User: The target, an antibiotic biosynthesis monooxygenase from Rhodobacterales, has a tryptophan on a helix beside a proline-rich loop. How does a minibinder of 86 residues fit there?

Target: MFARITHYKMKEDSIAAATTLLEELKPQIMAMPGVVHFINAMDETGAGYVVSVVDSKETSDANNETVQAMWGQFAGFLEQPPTPEGFDVIADWHN

Starting binder: GNVLAIKGGKTRVRSKSSGKVYDLSEFLKYMSDDATAYLQLWKGSLVVNYNYDSGSTKQHRYELTDDELAMFEDILDNVKDWEAIN

Folding the sequences together gives this model.
């Protein structure tokens, strides 16, 4: 499994509109091949991150054009381009 | 927004429909045989995100001249028409 962690900073006055757009994109996000987990966490200032876990790095790379195009739809809400990082998953535990 | 992906150390692109060639090497300074570069316009600037085979990443941002912006608009308005070449 492969994880992509993308740090972002939303403009504080854009949080509500950005959340609405995220909800509208949910079907497209959940339809991406090989998605195991999708977590979007944000504080009250608009600083946050997305964790996307997919079944392989190859699947993550194949999705990446779509993922970056989706981030482009948030350009008006973001203070700067988001910063993605990639990691091999070494443990994935649940209750 | 449209995104162009360029793989495997390539730095030039060719239009499939017209044969036009752009040399993008000055915007792909962190390109390598082990990288994929993802090019996107962001509020009139170029953002290049690199994904390496190792899983590591890099981002580079460019402020563009008017001529450079026109070139990237030509490419990114129809990304499927463009292919990376040696």
């Amino acid at each position: 499994m492969f994880a992509r962690i993308t740090h972002y900073k939303m403009k504080e006055d854009s949080i509500a509109a950005a959340t609405t757009l995220l909800e509208e994109l949910k079907p497209q996000i959940m339809a991406m091949p090989g998605v195991v987990h999708f977590i979007n966490a944000m504080d009250e200032t608009g600083a946050g991150y997305v964790v996307s876990v997919v079944d392989s790095k190859e699947t993550s790379d194949a999705n990446n054009e779509t993922v970056q195009a989706m981030w482009g739809q948030f350009a008006g809400f973001l203070e700067q381009p988001p910063t993605p990082e990639g990691f091999d998953v070494i443990a994935d535990w649940h209750n | 927004g449209n995104v162009l992906a360029i793989k495997g150390g390539k730095t030039r692109v060719r239009s499939k429909s017209s044969g036009k060639v752009y040399d993008l090497s000055e915007f792909l300074k962190y390109m390598s045989d082990d990288a994929t570069a993802y090019l996107q316009l962001w509020k009139g600037s170029l953002v290049v995100n690199y994904n390496y085979d190792s899983g590591s990443t890099k981002q580079h941002r460019y402020e563009l001249t008017d001529d450079e912006l026109a070139m990237f608009e030509d490419i990114l308005d129809n990304v499927k028409d463009w292919e990376a070449i040696n």

Advisor: The binder's W42 lies against that tryptophan, W71, and the target's G72, A75, L78 and Q80 through P82. Neighbouring binder strands meet the target's helical Q68 and the strand containing P84. All structures and binding effects here are computed, with no experimental test.

User: If V3T were the binder's only change, would binding stay the same?

Advisor: No, it is predicted to decrease. V3, in a loop, rests against the target's E65, Q68 and A69; with threonine, no reliable complex emerges. Swapping a methyl for a hydroxyl may spoil a nonpolar contact.

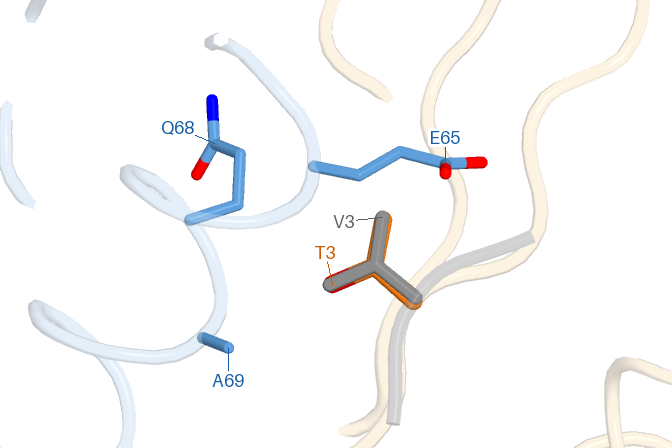
V3T near the target's E65, Q68 and A69, with the old side chain gray, the new orange and target residues blue. Only one of the repeated predictions is pictured each time, with dashes for its possible hydrogen bonds; the discussion ignores those that don't recur across predictions.

User: Does Q59H outperform the running best, still the starting design?

Advisor: No, it is predicted to underperform. From its strand, Q59 hydrogen-bonds to the target's P82 backbone. The variant's placement is uncertain, but histidine may reproduce that bond poorly.

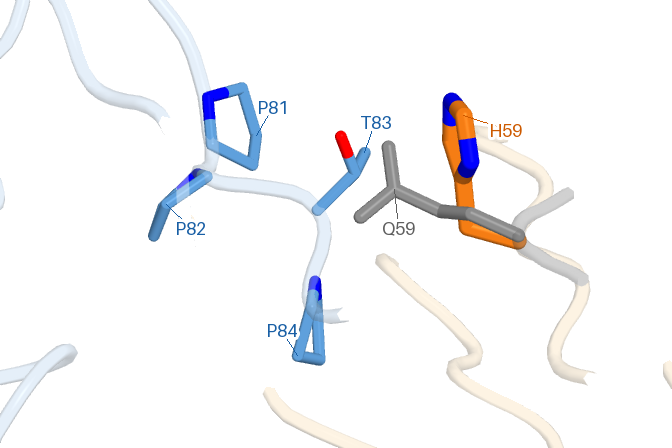
Q59H beside the target's P81 through P84.

User: How would you categorise A5Q, Q59Y and R61Y together?

Advisor: Affinity-reducing, by prediction. These strand residues originally meet the target's E65, P82 and P81, respectively. All become bulkier or stiffer, and without a dependable complex none can be singled out.

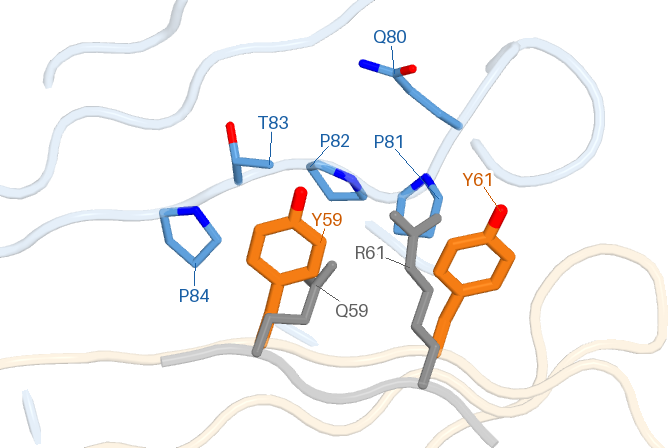
Q59Y and R61Y along the target's Q80 through P84.

User: What consequence does K43Y have?

Advisor: Predicted binding becomes weaker, with no settled arrangement. Loop residue K43 sits near the target's similarly charged K11, but also hydrogen-bonds to the target backbone at A75 and L78. Those bonds may outweigh the repulsion.

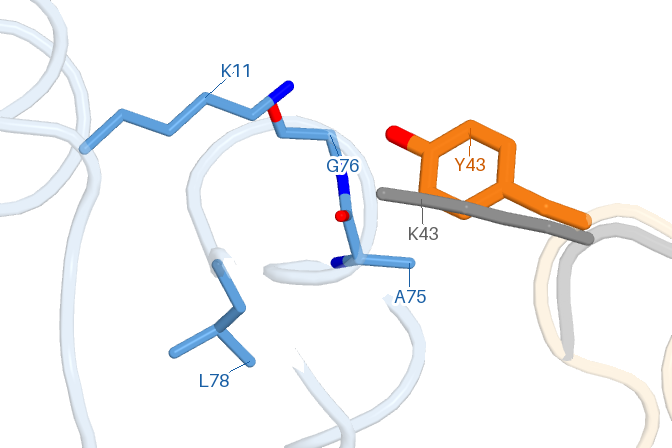
K43Y among the target's K11, A75 and L78.

User: Is the effect of A5G, K43V and V47A positive, negative or null?

Advisor: Negative, in the prediction, and the docking is unresolved. Each side chain shrinks, plausibly giving up contact with the target: A5 with E65, K43 with A75 and L78, and V47 with P81.

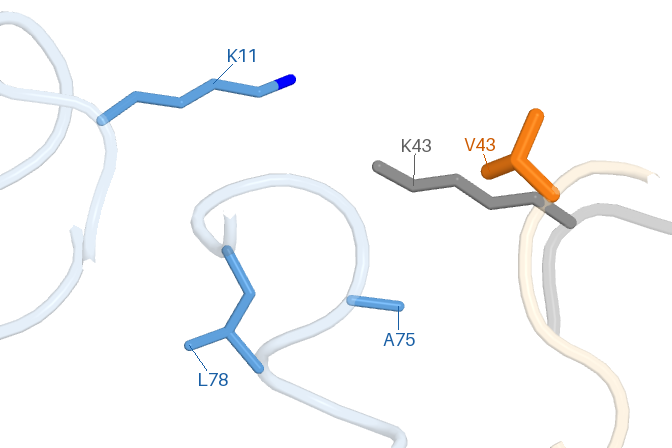
K43V near the target's K11, A75 and L78.

User: Is N51Y a gain-of-affinity substitution?

Advisor: Yes, predicted affinity improves greatly, making this the running best. Asparagine on this strand only grazes the target, whereas tyrosine settles against its R4, N64 and P84, apparently filling unused space. The binder's Y38, Q40 and D53 also gain hydrogen bonds, although A5 and Y38 lose some packing.

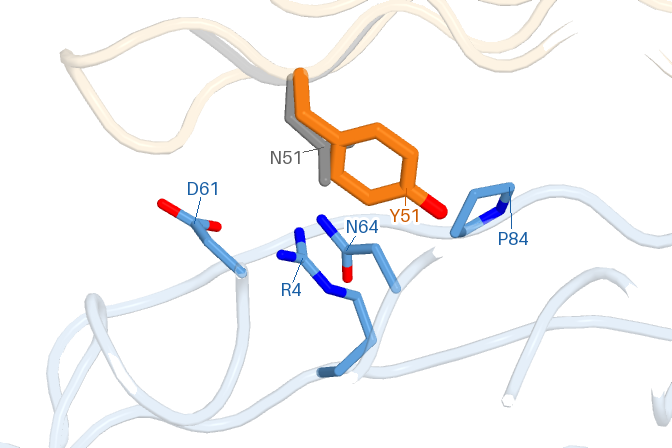
N51Y among the target's R4, N64 and P84.

User: With G1W, Q40M and Y52E added, would binding stay the same?

Advisor: No, it is expected to fall sharply. The new tryptophan reaches the target's W71 and G72, but methionine loses Q40's hydrogen bonds to the target's Q68, and glutamate loses the backbone bond from Y52 to the target's K57. The added packing does not appear to compensate.

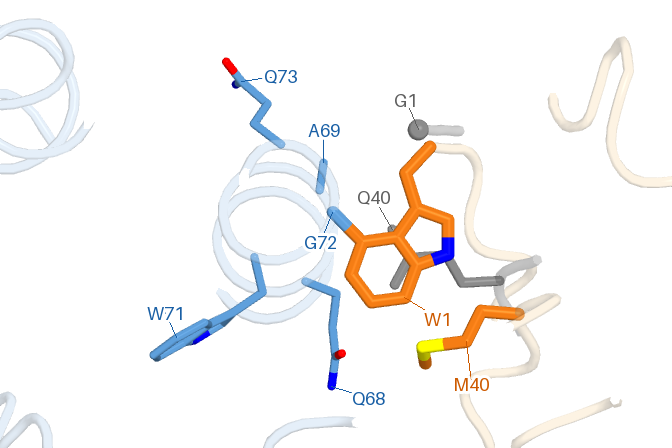
G1W and Q40M near the target's Q68, W71 and G72.

User: Does the variant with G1E, Y38R and G55D outperform the running best?

Advisor: No, it is predicted to underperform badly and cannot be placed reliably. Both glycines are in loops that only brush the target, while Y38 leans on the target's N64 and E65. Losing that ring could matter, but it is not tested alone.

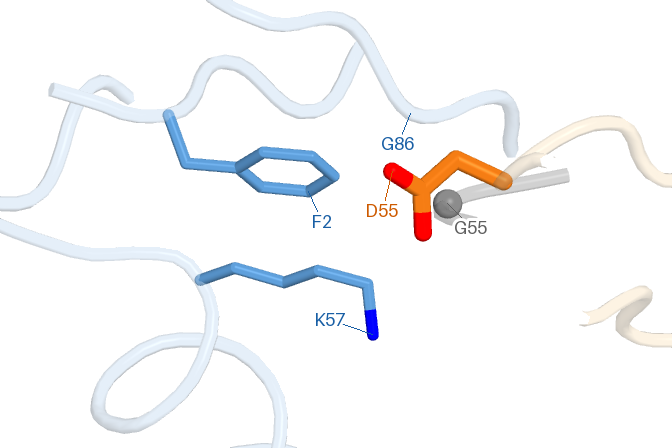
G55D near the target's F2, K57 and G86.

User: Which category fits K43D, D53Y and Q59H?

Advisor: Affinity-reducing, as modelled. Aspartate loses K43's bonds to the target backbone, while position 53 keeps its backbone bond to the target's K57. Histidine trades the target's P82 for contacts with T83 and P84. Both K43 and Q59 also suffer when replaced alone, so either could contribute.

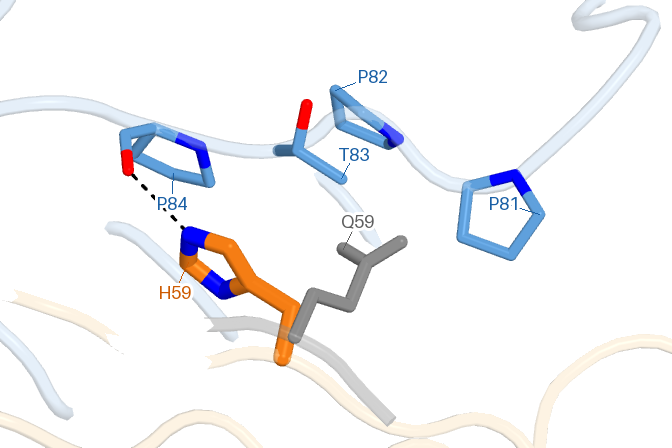
Q59H against the target's P82, T83 and P84.

User: What do G1D, V3D and T57V do to binding?

Advisor: It becomes much weaker in the prediction, with no trustworthy complex. V3D puts a negative charge near the target's E65, and T57V removes a hydroxyl where the binder hydrogen-bonds to the target's P84 backbone. Either could hurt.

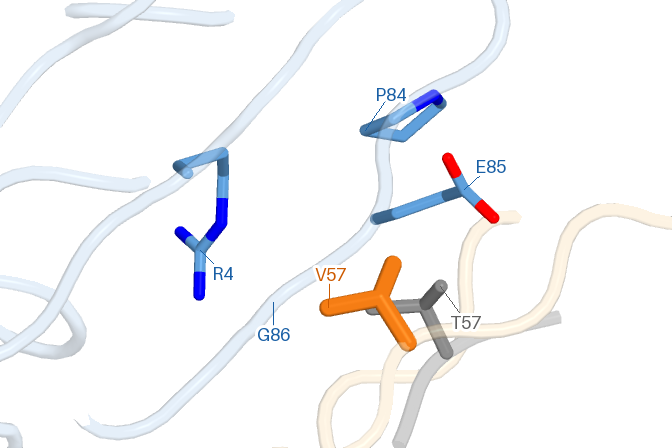
T57V beside the target's P84, E85 and G86.

User: Is the combined effect of A5G, G55H and E68D positive, negative or null?

Advisor: Positive, by prediction, and all are carried forward. Where glycine hardly reached, H55 meets the target's F2, K57, F87 and D88, hydrogen-bonding to the last. The binder's S54 gains a backbone bond to the target's K57. Its G5 and helical D68 make no lasting contact, yet this step cannot apportion the credit.

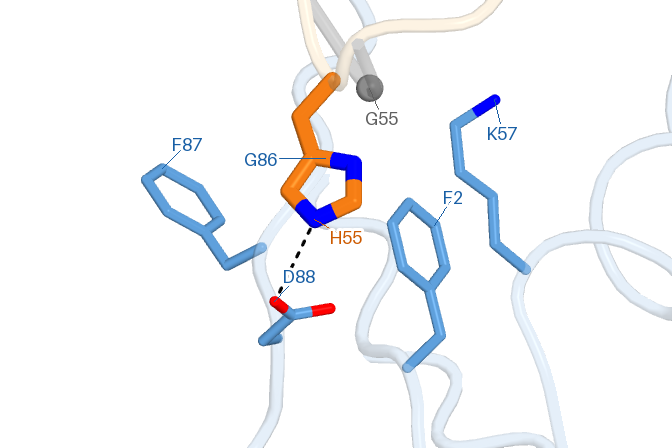
G55H among the target's F2, K57, F87 and D88.

User: Does H55K bring a gain in affinity?

Advisor: No, it greatly reduces predicted affinity. Lysine forms a salt bridge with the target's D88 but stops packing against K57 and F87. Other contacts rearrange: the binder's Y51 leaves the target's P84, and Q40 loses a bond to the target's Q68. That wider disturbance may outweigh the charge pairing.

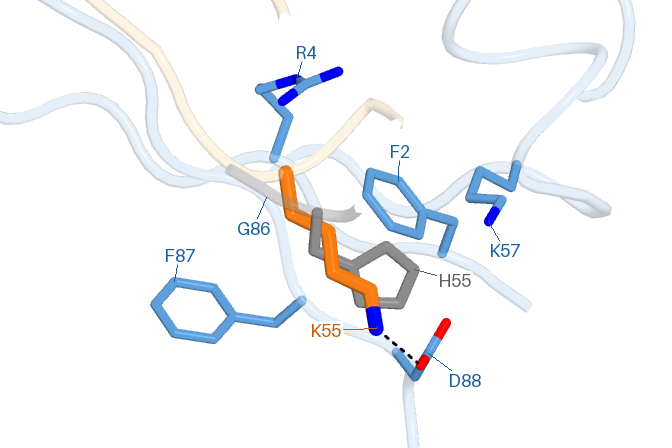
H55K near the target's F2, G86 and D88.

User: If G1M, H55G and Q59K were the only differences, would binding hold?

Advisor: No, it is predicted to drop steeply, leaving the binding geometry unclear. Glycine removes the ring beside the target's F2 and D88, and lysine replaces the glutamine bonded to the target's P82. Their separate costs, and methionine's, are unknown.

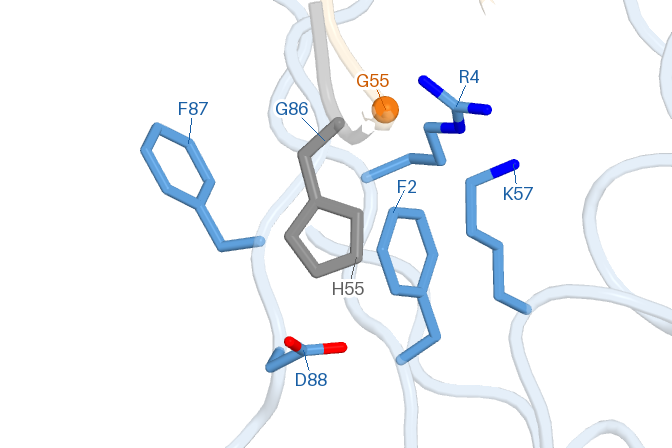
H55G near the target's F2, K57 and D88.

User: Does Y51N outperform the running best?

Advisor: No, its predicted binding is far poorer. Asparagine gives up the packing against the target's R4, N64 and P84, and the binder's D53 and S54 lose their backbone bonds to the target's K57. This reversal suggests the tyrosine also steadies the neighbouring loop.

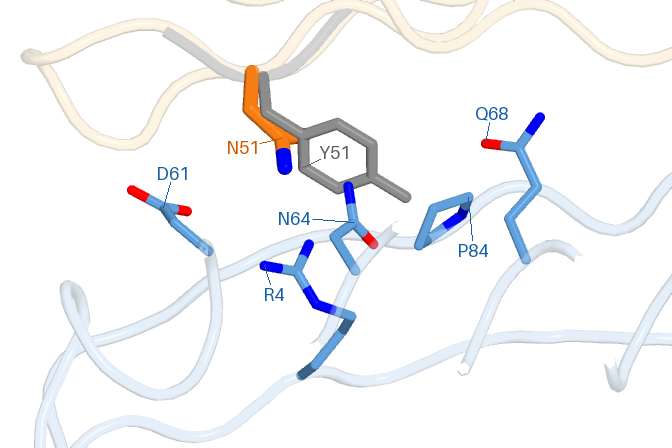
Y51N among the target's R4, N64 and P84.

User: How would you categorise H55D?

Advisor: About affinity-neutral, by prediction, so histidine stays. Aspartate keeps contact with the target's F2 and hydrogen-bonds to its D88 backbone, despite their like charges. The ring is therefore not essential, and simple charge matching cannot explain why aspartate fares better than lysine.

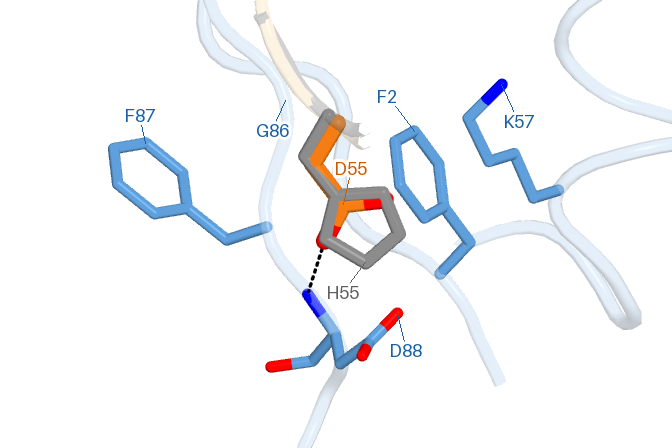
H55D beside the target's F2 and D88.

User: What consequence does R61V have?

Advisor: Predicted binding becomes stronger, giving a new running best. Arginine lies against the target's P81 and hydrogen-bonds to its backbone, whereas valine scarcely reaches it. The contacts do not explain the gain, though valine generally suits strands.

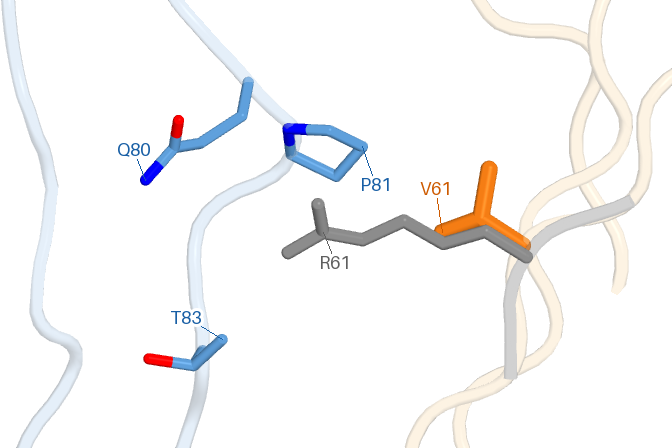
R61V near the target's Q80, P81 and T83.

User: Are Y38Q, K43L and V47I together positive, negative or null?

Advisor: Strongly negative, as computed, with no convincing fit. They remove the ring against the target's N64 and E65, take away the amine near its A75 and L78, and add bulk at its P81. Any of these could contribute.

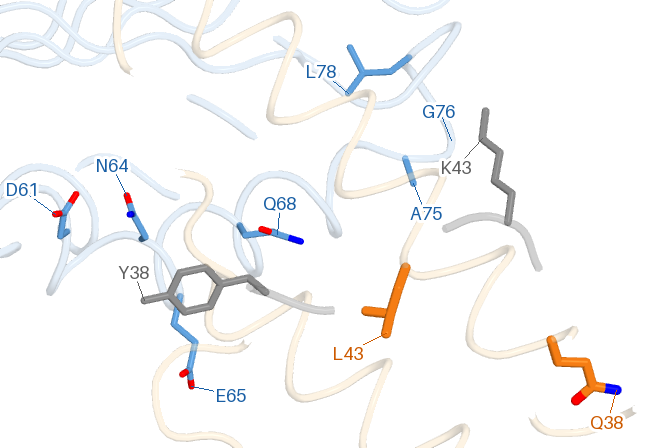
K43L and Y38Q laid onto the earlier design's pose, near the target's N64, E65, A75 and L78.

User: Is V47F a gain-of-affinity substitution?

Advisor: No, predicted affinity falls heavily. V47, on a strand, already rests on the target's P81. The variant has no dependable placement, so crowding by the larger ring is only an inference.

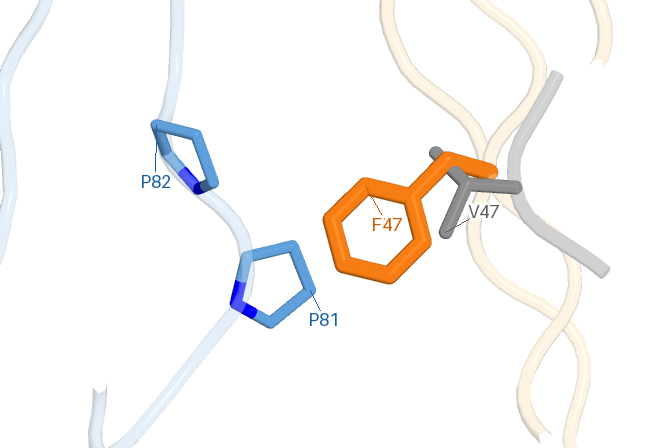
V47F beside the target's P81 and P82.

User: Which design is best overall?

Advisor: The one carrying A5G, N51Y, G55H, R61V and E68D. It is predicted to bind far better than the starting design, with a confidently modelled interface.

Final binder: GNVLGIKGGKTRVRSKSSGKVYDLSEFLKYMSDDATAYLQLWKGSLVVNYYYDSHSTKQHVYELTDDDLAMFEDILDNVKDWEAIN

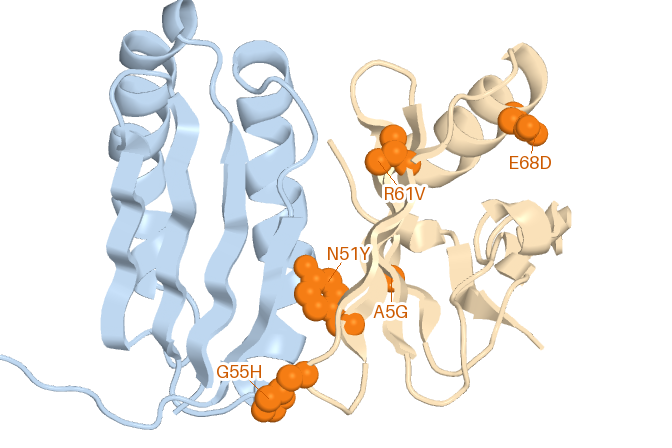
The final complex, with the target pale blue, the binder pale orange and side chains that differ from the start as orange spheres.

User: What does this target want from a binder?

Advisor: The predictions favor tyrosine at binder position 51, against the target's R4, N64 and P84, and compact valines at 3 and 47. They favor keeping K43 and Q59, which hydrogen-bond to the target backbone. Position 55 accepts histidine or aspartate, and 61 prefers valine to arginine.

The modelled interface also rests on the binder's W42 beside the target's W71, on Y38, Q40 and N49 around the target's Q68, on T57 at the target's P84, and on backbone bonds from positions 52 to 54 to the target's K57. None of these binder residues is varied alone.

The predictions argue against added polarity at 3, a bulky ring at 47, and choosing residues by charge alone, whether by removing K43 or by offering lysine to the target's D88.